# Reading replacements in an antibody Fv against a PadR domain protein

The target is the transcription regulator PadR N-terminal domain-containing protein from an Acidobacteriota bacterium.

Target sequence: MCKIERVPAPHRIPTLPPKEALILDLLVREPALYGLQLVAASKGRLKRGTVYVTLGRMEEKGYISSRLEDAPPEAGGLPRRIYEPTAFGRRVLDAWTHVARRLSPEFAR

Starting Fv, with heavy (HC) and light (LC) chains each numbered sequentially: VH: QVQLVQSGAEVKKPGASVKVSCKASGYTFTEYNINWVRQAPGQGLEWMGEILLAENVTYYDEKFQGRVTMTRDTSISTAYMELSRLRSDDTAVYYCARANEKDGGSFDYWGQGTTVTVSS VL: DIQMTQSPSFLSASVGDRVTITCRASQSVDIILAWYQQKPEKAPKRLIYKASTLDSGVPSRFSGSGSGTEFTLTISSLQPEDFATYYCQQVDDNPFTFGQGTKLEIK

Every structure and binding outcome here is a computed prediction, not a measurement.

## 1. HC E50Q + HC E101W

Does this variant show enhanced predicted affinity over the starting design, our first template?

Result: No, diminished. In the template, HC E50 in CDR-H2 forms a salt bridge with target R48, and HC E101 in CDR-H3 rests against target Y52. Glutamine cannot supply the charge for that bridge, a plausible cost. However, the variant cannot be placed reliably on the target, so its contacts are unknown.

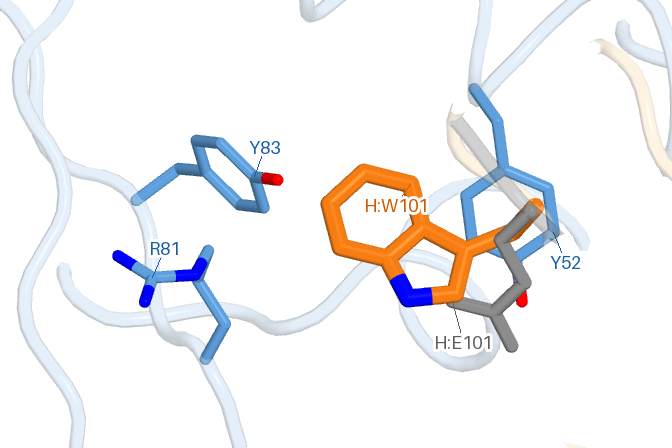
HC E101W overlaid on the template's pose near target Y52, R81 and Y83, with the old side chain gray, the new one orange and target residues blue. These views use one predicted model apiece and draw its polar contacts as dashes; some don't hold up in repeat predictions, and the text doesn't count them.

## 2. HC L52D + LC K50M

Would you expect HC L52D + LC K50M to help this binder engage the target?

Result: No, it is predicted to hinder engagement. The template's HC L52 in CDR-H2 lies against target L36 and R48, while LC K50 in CDR-L2 meets target V53. The variant's pose is uncertain. Putting a charge beside a target leucine may sacrifice hydrophobic packing, but either replacement could be responsible.

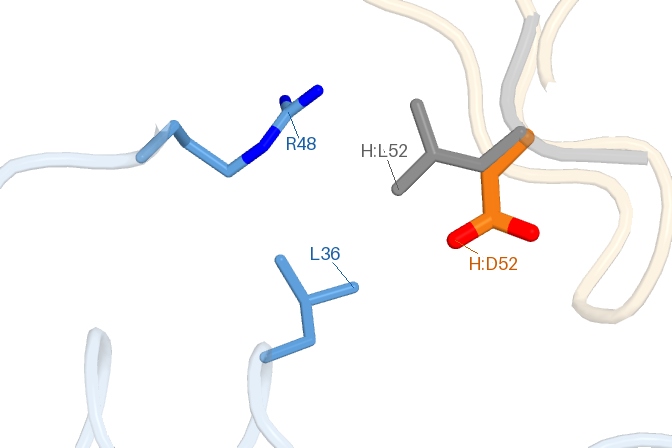
HC L52D overlaid on the template's pose, with target L36 and R48.

## 3. HC G105L

Would HC G105L help or hurt the interaction with the target?

Result: Help, and by a large predicted margin. This CDR-H3 glycine has no lasting target contact, whereas leucine reaches target R48, G49 and Y52. The added hydrophobic side chain probably fills vacant space against this helix. Hydrogen bonds involving backbone also appear between LC S28 and target K47, and between LC D92 and target G49. This variant becomes the template.

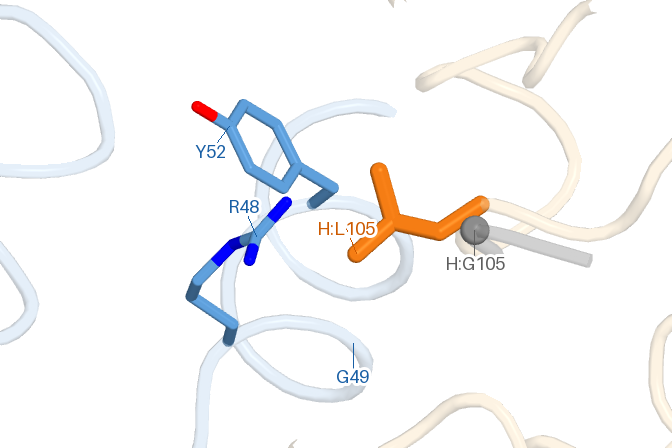
HC G105L with target R48, G49 and Y52.

## 4. HC A54Y + LC S28Q

Can HC A54Y + LC S28Q be regarded as beneficial for engagement of the target?

Result: No, it is predicted to be strongly detrimental. HC A54 in CDR-H2 only brushes target L78, P79 and R80, while tyrosine leans on target L68 and R80. In CDR-L1, LC Q28 keeps serine's backbone hydrogen bond to target K47, but neighboring LC Q27 loses its own bond to that lysine. The larger side chains may fit these loops poorly, though their effects cannot be separated.

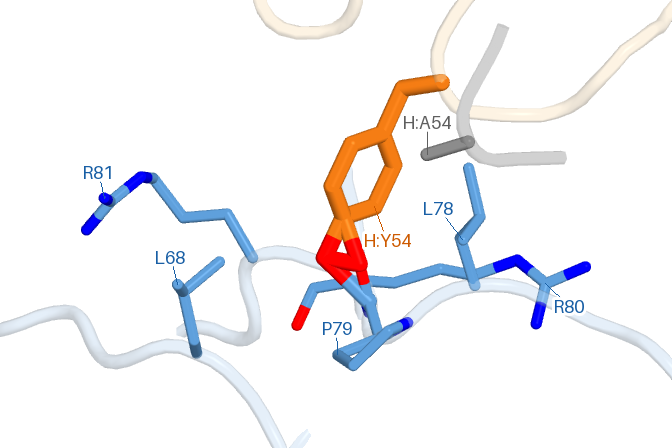
HC A54Y with target L68, L78, P79, R80 and R81.

## 5. HC T30A + HC E101K

Does the HC T30A + HC E101K variant show enhanced predicted affinity over the template?

Result: Yes, enhanced. Alanine gives up most of the packing of HC T30, in CDR-H1, on target L78. HC K101 contacts target Y52 as glutamate does. Elsewhere, framework residue HC T74 picks up target L78, and HC E31 gains a salt bridge with target R81. The benefit may therefore be indirect, and neither replacement can claim it alone. Both enter the template.

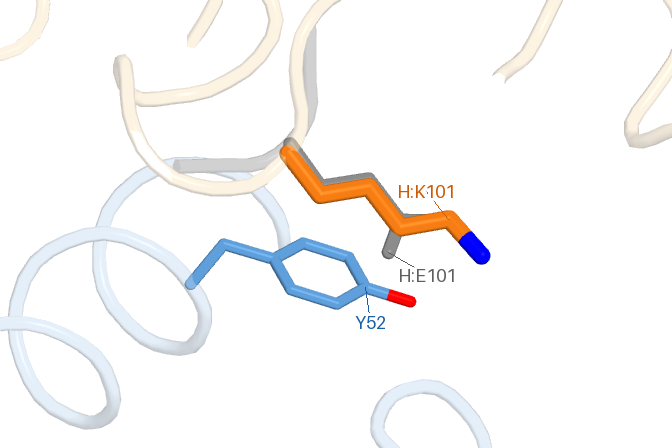
HC E101K with target Y52.

## 6. HC E31V + HC G104N

Would you expect HC E31V + HC G104N to help the Fv engage its target?

Result: No, it is expected to hinder engagement severely. Valine removes the salt bridge between HC E31 and target R81 and finds no stable contact. In CDR-H3, HC G104 grazes target G49 and V53, and asparagine merely grazes target Y52 and V53. The light-chain hydrogen bonds gained in variant 3 disappear, suggesting that the disturbance spreads beyond the replaced residues.

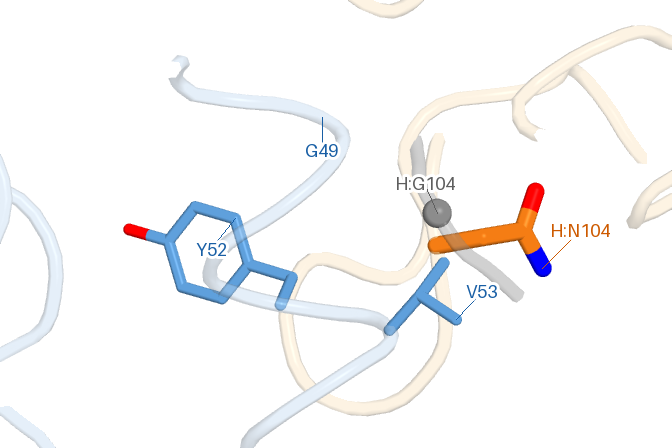
HC G104N with target G49, Y52 and V53.

## 7. HC L53I + HC E55F

Would these CDR-H2 replacements help or hurt the interaction?

Result: Hurt, according to the prediction. HC position 53 skims target L78 with either side chain. Phenylalanine keeps the contact of HC E55 with target R80 and adds target Y34 and L36, but HC L52 loses its packing on target R48. Perhaps the added surface does not repay that loss and the removal of a negative charge near an arginine.

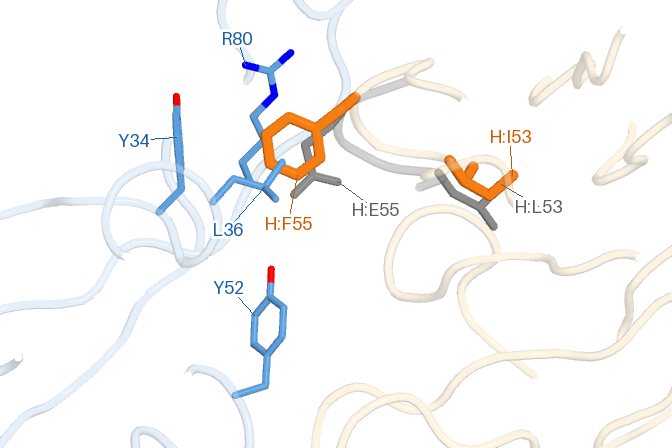
HC E55F and HC L53I with target Y34, L36, Y52 and R80.

## 8. HC L105T + LC F96Y

Can HC L105T + LC F96Y be regarded as beneficial for engagement?

Result: No, the modeled effect is detrimental. Threonine retains target Y52 but loses leucine's reach to target R48 and G49. In CDR-L3, LC Y96 turns phenylalanine's marginal contact with target R48 into a hydrogen bond, while other light-chain bonds to target K47 and G49 vanish. Reduced packing is a likely cost, consistent with variant 3, but the tyrosine may contribute too.

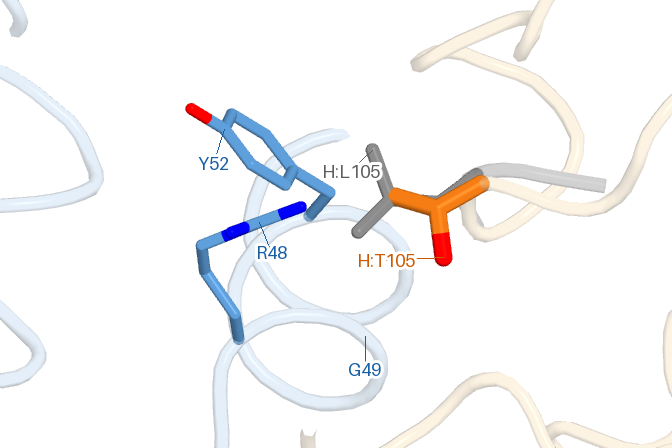
HC L105T with target R48, G49 and Y52.

## 9. LC S28D + LC F96Y

Does this variant show enhanced computed affinity over the template?

Result: No, diminished. LC D28 preserves the backbone hydrogen bond to target K47, and LC Y96 again bonds to target R48. Yet LC Q27 loses its bond to target K47, and LC D92 loses one to the backbone of target G49. Both variants containing LC F96Y share these losses, hinting that the hydroxyl is accommodated at its neighbors' expense.

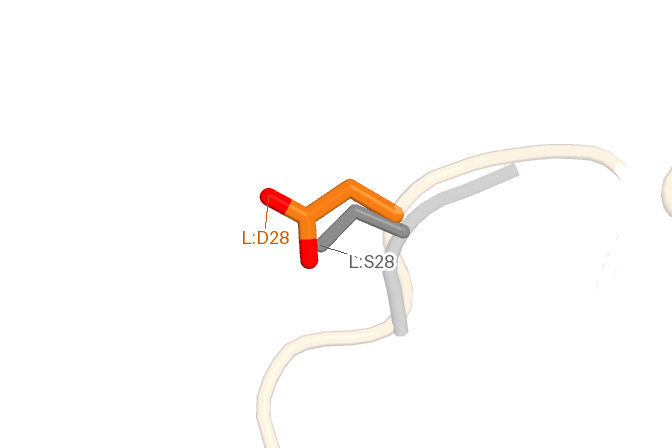
LC S28D, with no target residue near enough to be drawn.

## 10. LC D92W

Would you expect LC D92W to help this binder engage the target?

Result: No, it is predicted to hinder engagement. LC D92 in CDR-L3 rests on target K47 and hydrogen-bonds to the backbone of target R48, G49 and T50, as well as to the target T50 side chain. Tryptophan keeps only the packing and the side-chain bond. LC D93 gains a salt bridge to target K47, but LC Q27 and LC S28 lose their bonds there. A compact carboxylate appears better suited to the backbone at the start of this helix.

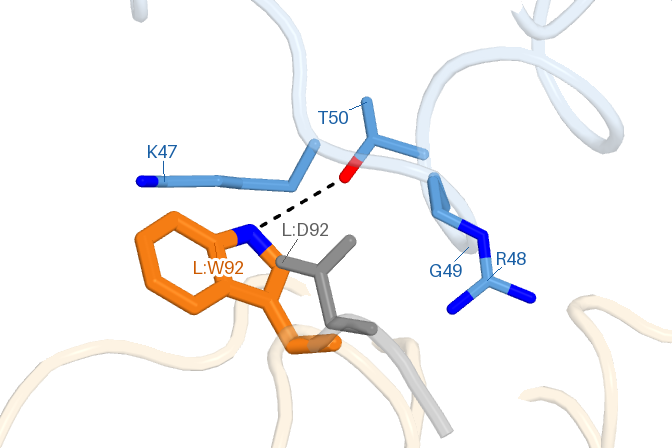
LC D92W with target K47, R48, G49 and T50.

## 11. HC K101W + LC D92E

Would HC K101W + LC D92E help or hurt the interaction with the target?

Result: Hurt, in the model. Tryptophan keeps lysine's contact with target Y52 and adds target R81. Glutamate preserves most of the LC D92 network but drops a bond to the backbone of target G49. Target K47 also loses its bonds to LC Q27 and LC S28, while its packing with LC D93 gives way to a salt bridge. Length may matter as well as charge at LC position 92, although the paired replacement clouds the comparison.

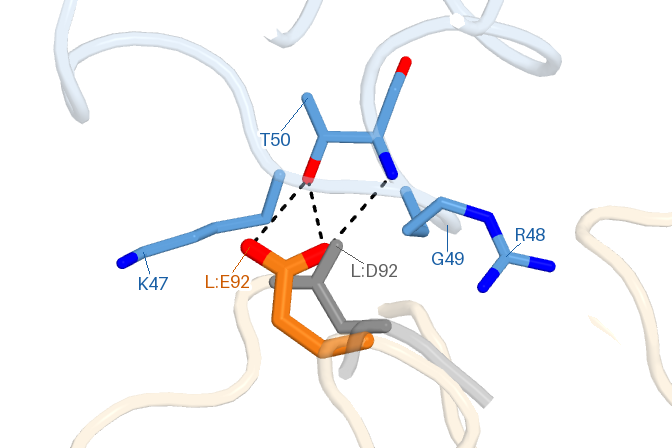
LC D92E with target K47, R48, G49 and T50.

## 12. HC A54W + HC K101Y

Can these aromatic replacements be regarded as beneficial for engagement?

Result: No, they are predicted to be detrimental. In this template, HC A54 shares a backbone hydrogen bond with target L78. Tryptophan also bonds to that backbone and lies against target Y34, L78 and R80. HC Y101 keeps target Y52 and adds packing and a hydrogen bond with target R81. These gains seem to displace existing partners: HC E31 loses its bridge to target R81, HC E55 its packing on target R80, and HC T74 its packing on target L78.

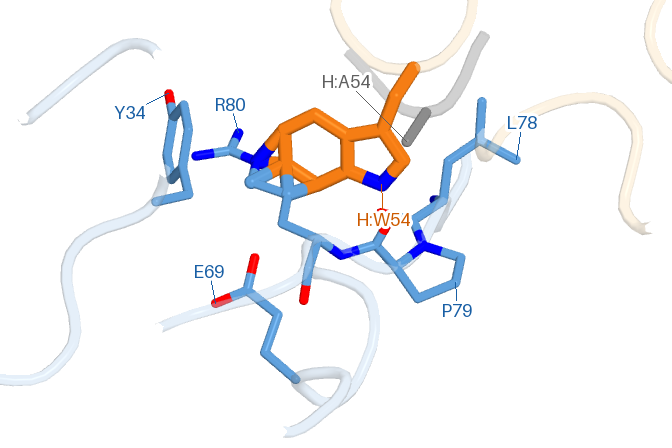
HC A54W with target Y34, E69, L78, P79 and R80.

## 13. HC E31K + HC L53R

Does the HC E31K + HC L53R variant show enhanced predicted affinity over the template?

Result: No, greatly diminished. Lysine forfeits the salt bridge to target R81 and finds no steady partner. Arginine exchanges leucine's faint contact with target L78 for a hydrogen bond to the backbone of target P79, while HC L52, HC E55 and HC T74 each lose packing. Added positive charge plausibly suits this arginine-bearing stretch of the target poorly.

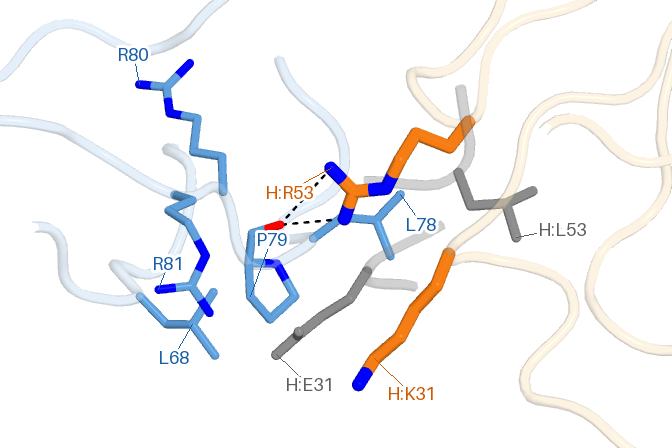
HC L53R and HC E31K with target L68, L78, P79, R80 and R81.

## 14. HC K101D

Would you expect HC K101D to help the Fv engage its target?

Result: No, the prediction is a large setback. Both side chains contact target Y52, so that contact does not explain the difference. Elsewhere, the HC E31 and HC T74 contacts gained in variant 5 disappear, along with a bond from LC D92 to target G49. Together, the two variants suggest that an acid at HC position 101 disfavors the surrounding arrangement.

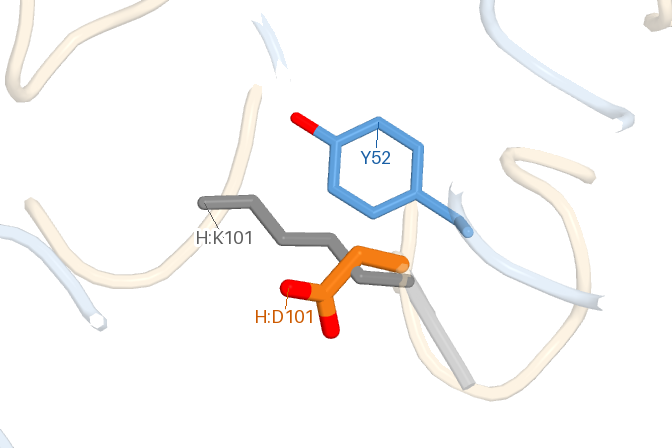
HC K101D with target Y52.

## 15. HC G104L + LC D92T

Would HC G104L + LC D92T help or hurt the interaction?

Result: Hurt, with a large predicted loss. No dependable pose emerges, so we can reason only from the template. Leucine may crowd the spot where HC G104 skims target G49 and V53, and threonine may fail to reproduce the bonds of LC D92 along target R48 to T50.

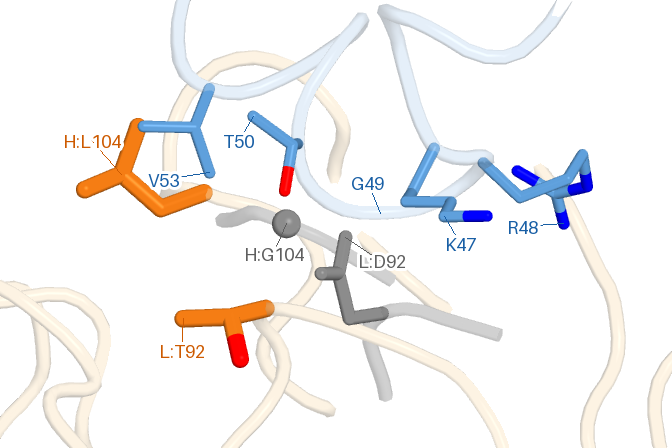
LC D92T and HC G104L overlaid on the template's pose, with target K47, R48, G49, T50 and V53.

## 16. HC N33D + LC V91S

Can HC N33D + LC V91S be regarded as beneficial for engagement of the target?

Result: Yes, it is predicted to be beneficial. HC N33 in CDR-H1 hardly reaches target R48, but the similarly sized aspartate forms a salt bridge with it, joining HC E50. LC position 91 in CDR-L3 makes only glancing contact with target G49 before and after. The new bridge is a plausible explanation, though neither replacement is tested alone. Both are carried forward.

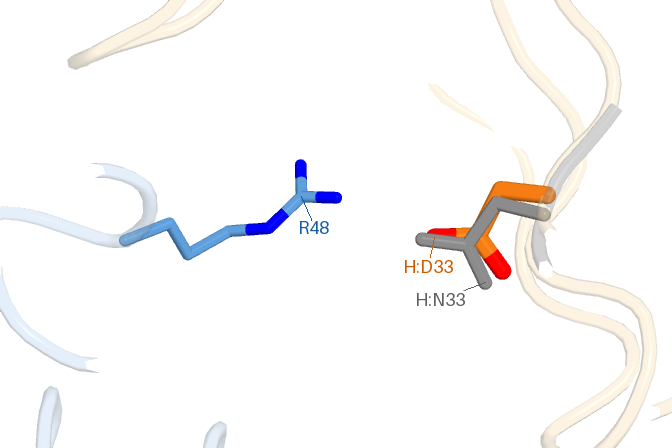
HC N33D with target R48.

## What does this target want from a binder?

The best design in the series carries HC T30A + HC N33D + HC E101K + HC G105L + LC V91S, and its predicted binding is far better than that of the start.

Its sequence: VH: QVQLVQSGAEVKKPGASVKVSCKASGYTFAEYDINWVRQAPGQGLEWMGEILLAENVTYYDEKFQGRVTMTRDTSISTAYMELSRLRSDDTAVYYCARANKKDGLSFDYWGQGTTVTVSS VL: DIQMTQSPSFLSASVGDRVTITCRASQSVDIILAWYQQKPEKAPKRLIYKASTLDSGVPSRFSGSGSGTEFTLTISSLQPEDFATYYCQQSDDNPFTFGQGTKLEIK

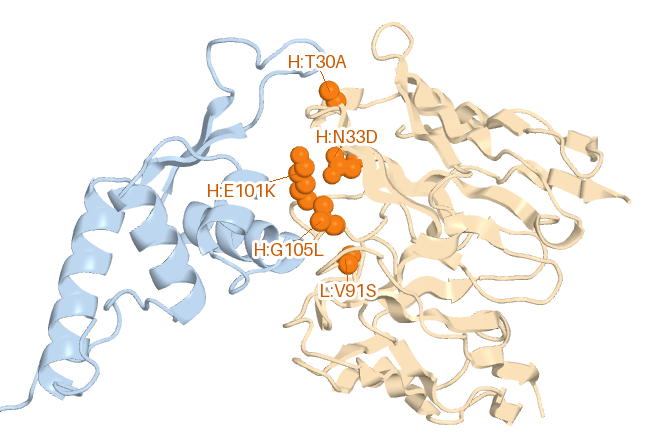
The whole final complex, with the target pale blue, the binder pale orange and side chains that differ from the start as orange spheres.

The predictions favor a close fit around the target's helical R48 to V53 segment. Acids at HC positions 33 and 50 pair with target R48, while hydrophobic HC L52 and HC L105 lie against it and extend to target L36 and Y52, respectively. Leucine at HC position 105 is the only gain traced to a single replacement. A short acid, LC D92, bonds to the helix backbone, with LC I32 and LC K50 covering target V53.

Around this center, LC Q27 and LC S28 hydrogen-bond to target K47, and LC D30 pairs with target K19. A small HC A54, together with HC E55 and the framework's HC R72 and HC T74, holds the target's G76 to R80 loop. The HC E31 bridge to target R81 is not among the final design's steady contacts, so it may be dispensable.

Acids are favored where they have a specific partner, but at HC position 101 lysine fares best among the residues tried. The predictions also argue, mostly from paired replacements, for keeping HC G104 and LC F96, and for avoiding positive charge at HC positions 31 and 53 and aromatic bulk at HC positions 54, 55 and 101 or LC position 92. Here, bulky side chains often gain new contacts while established ones are lost.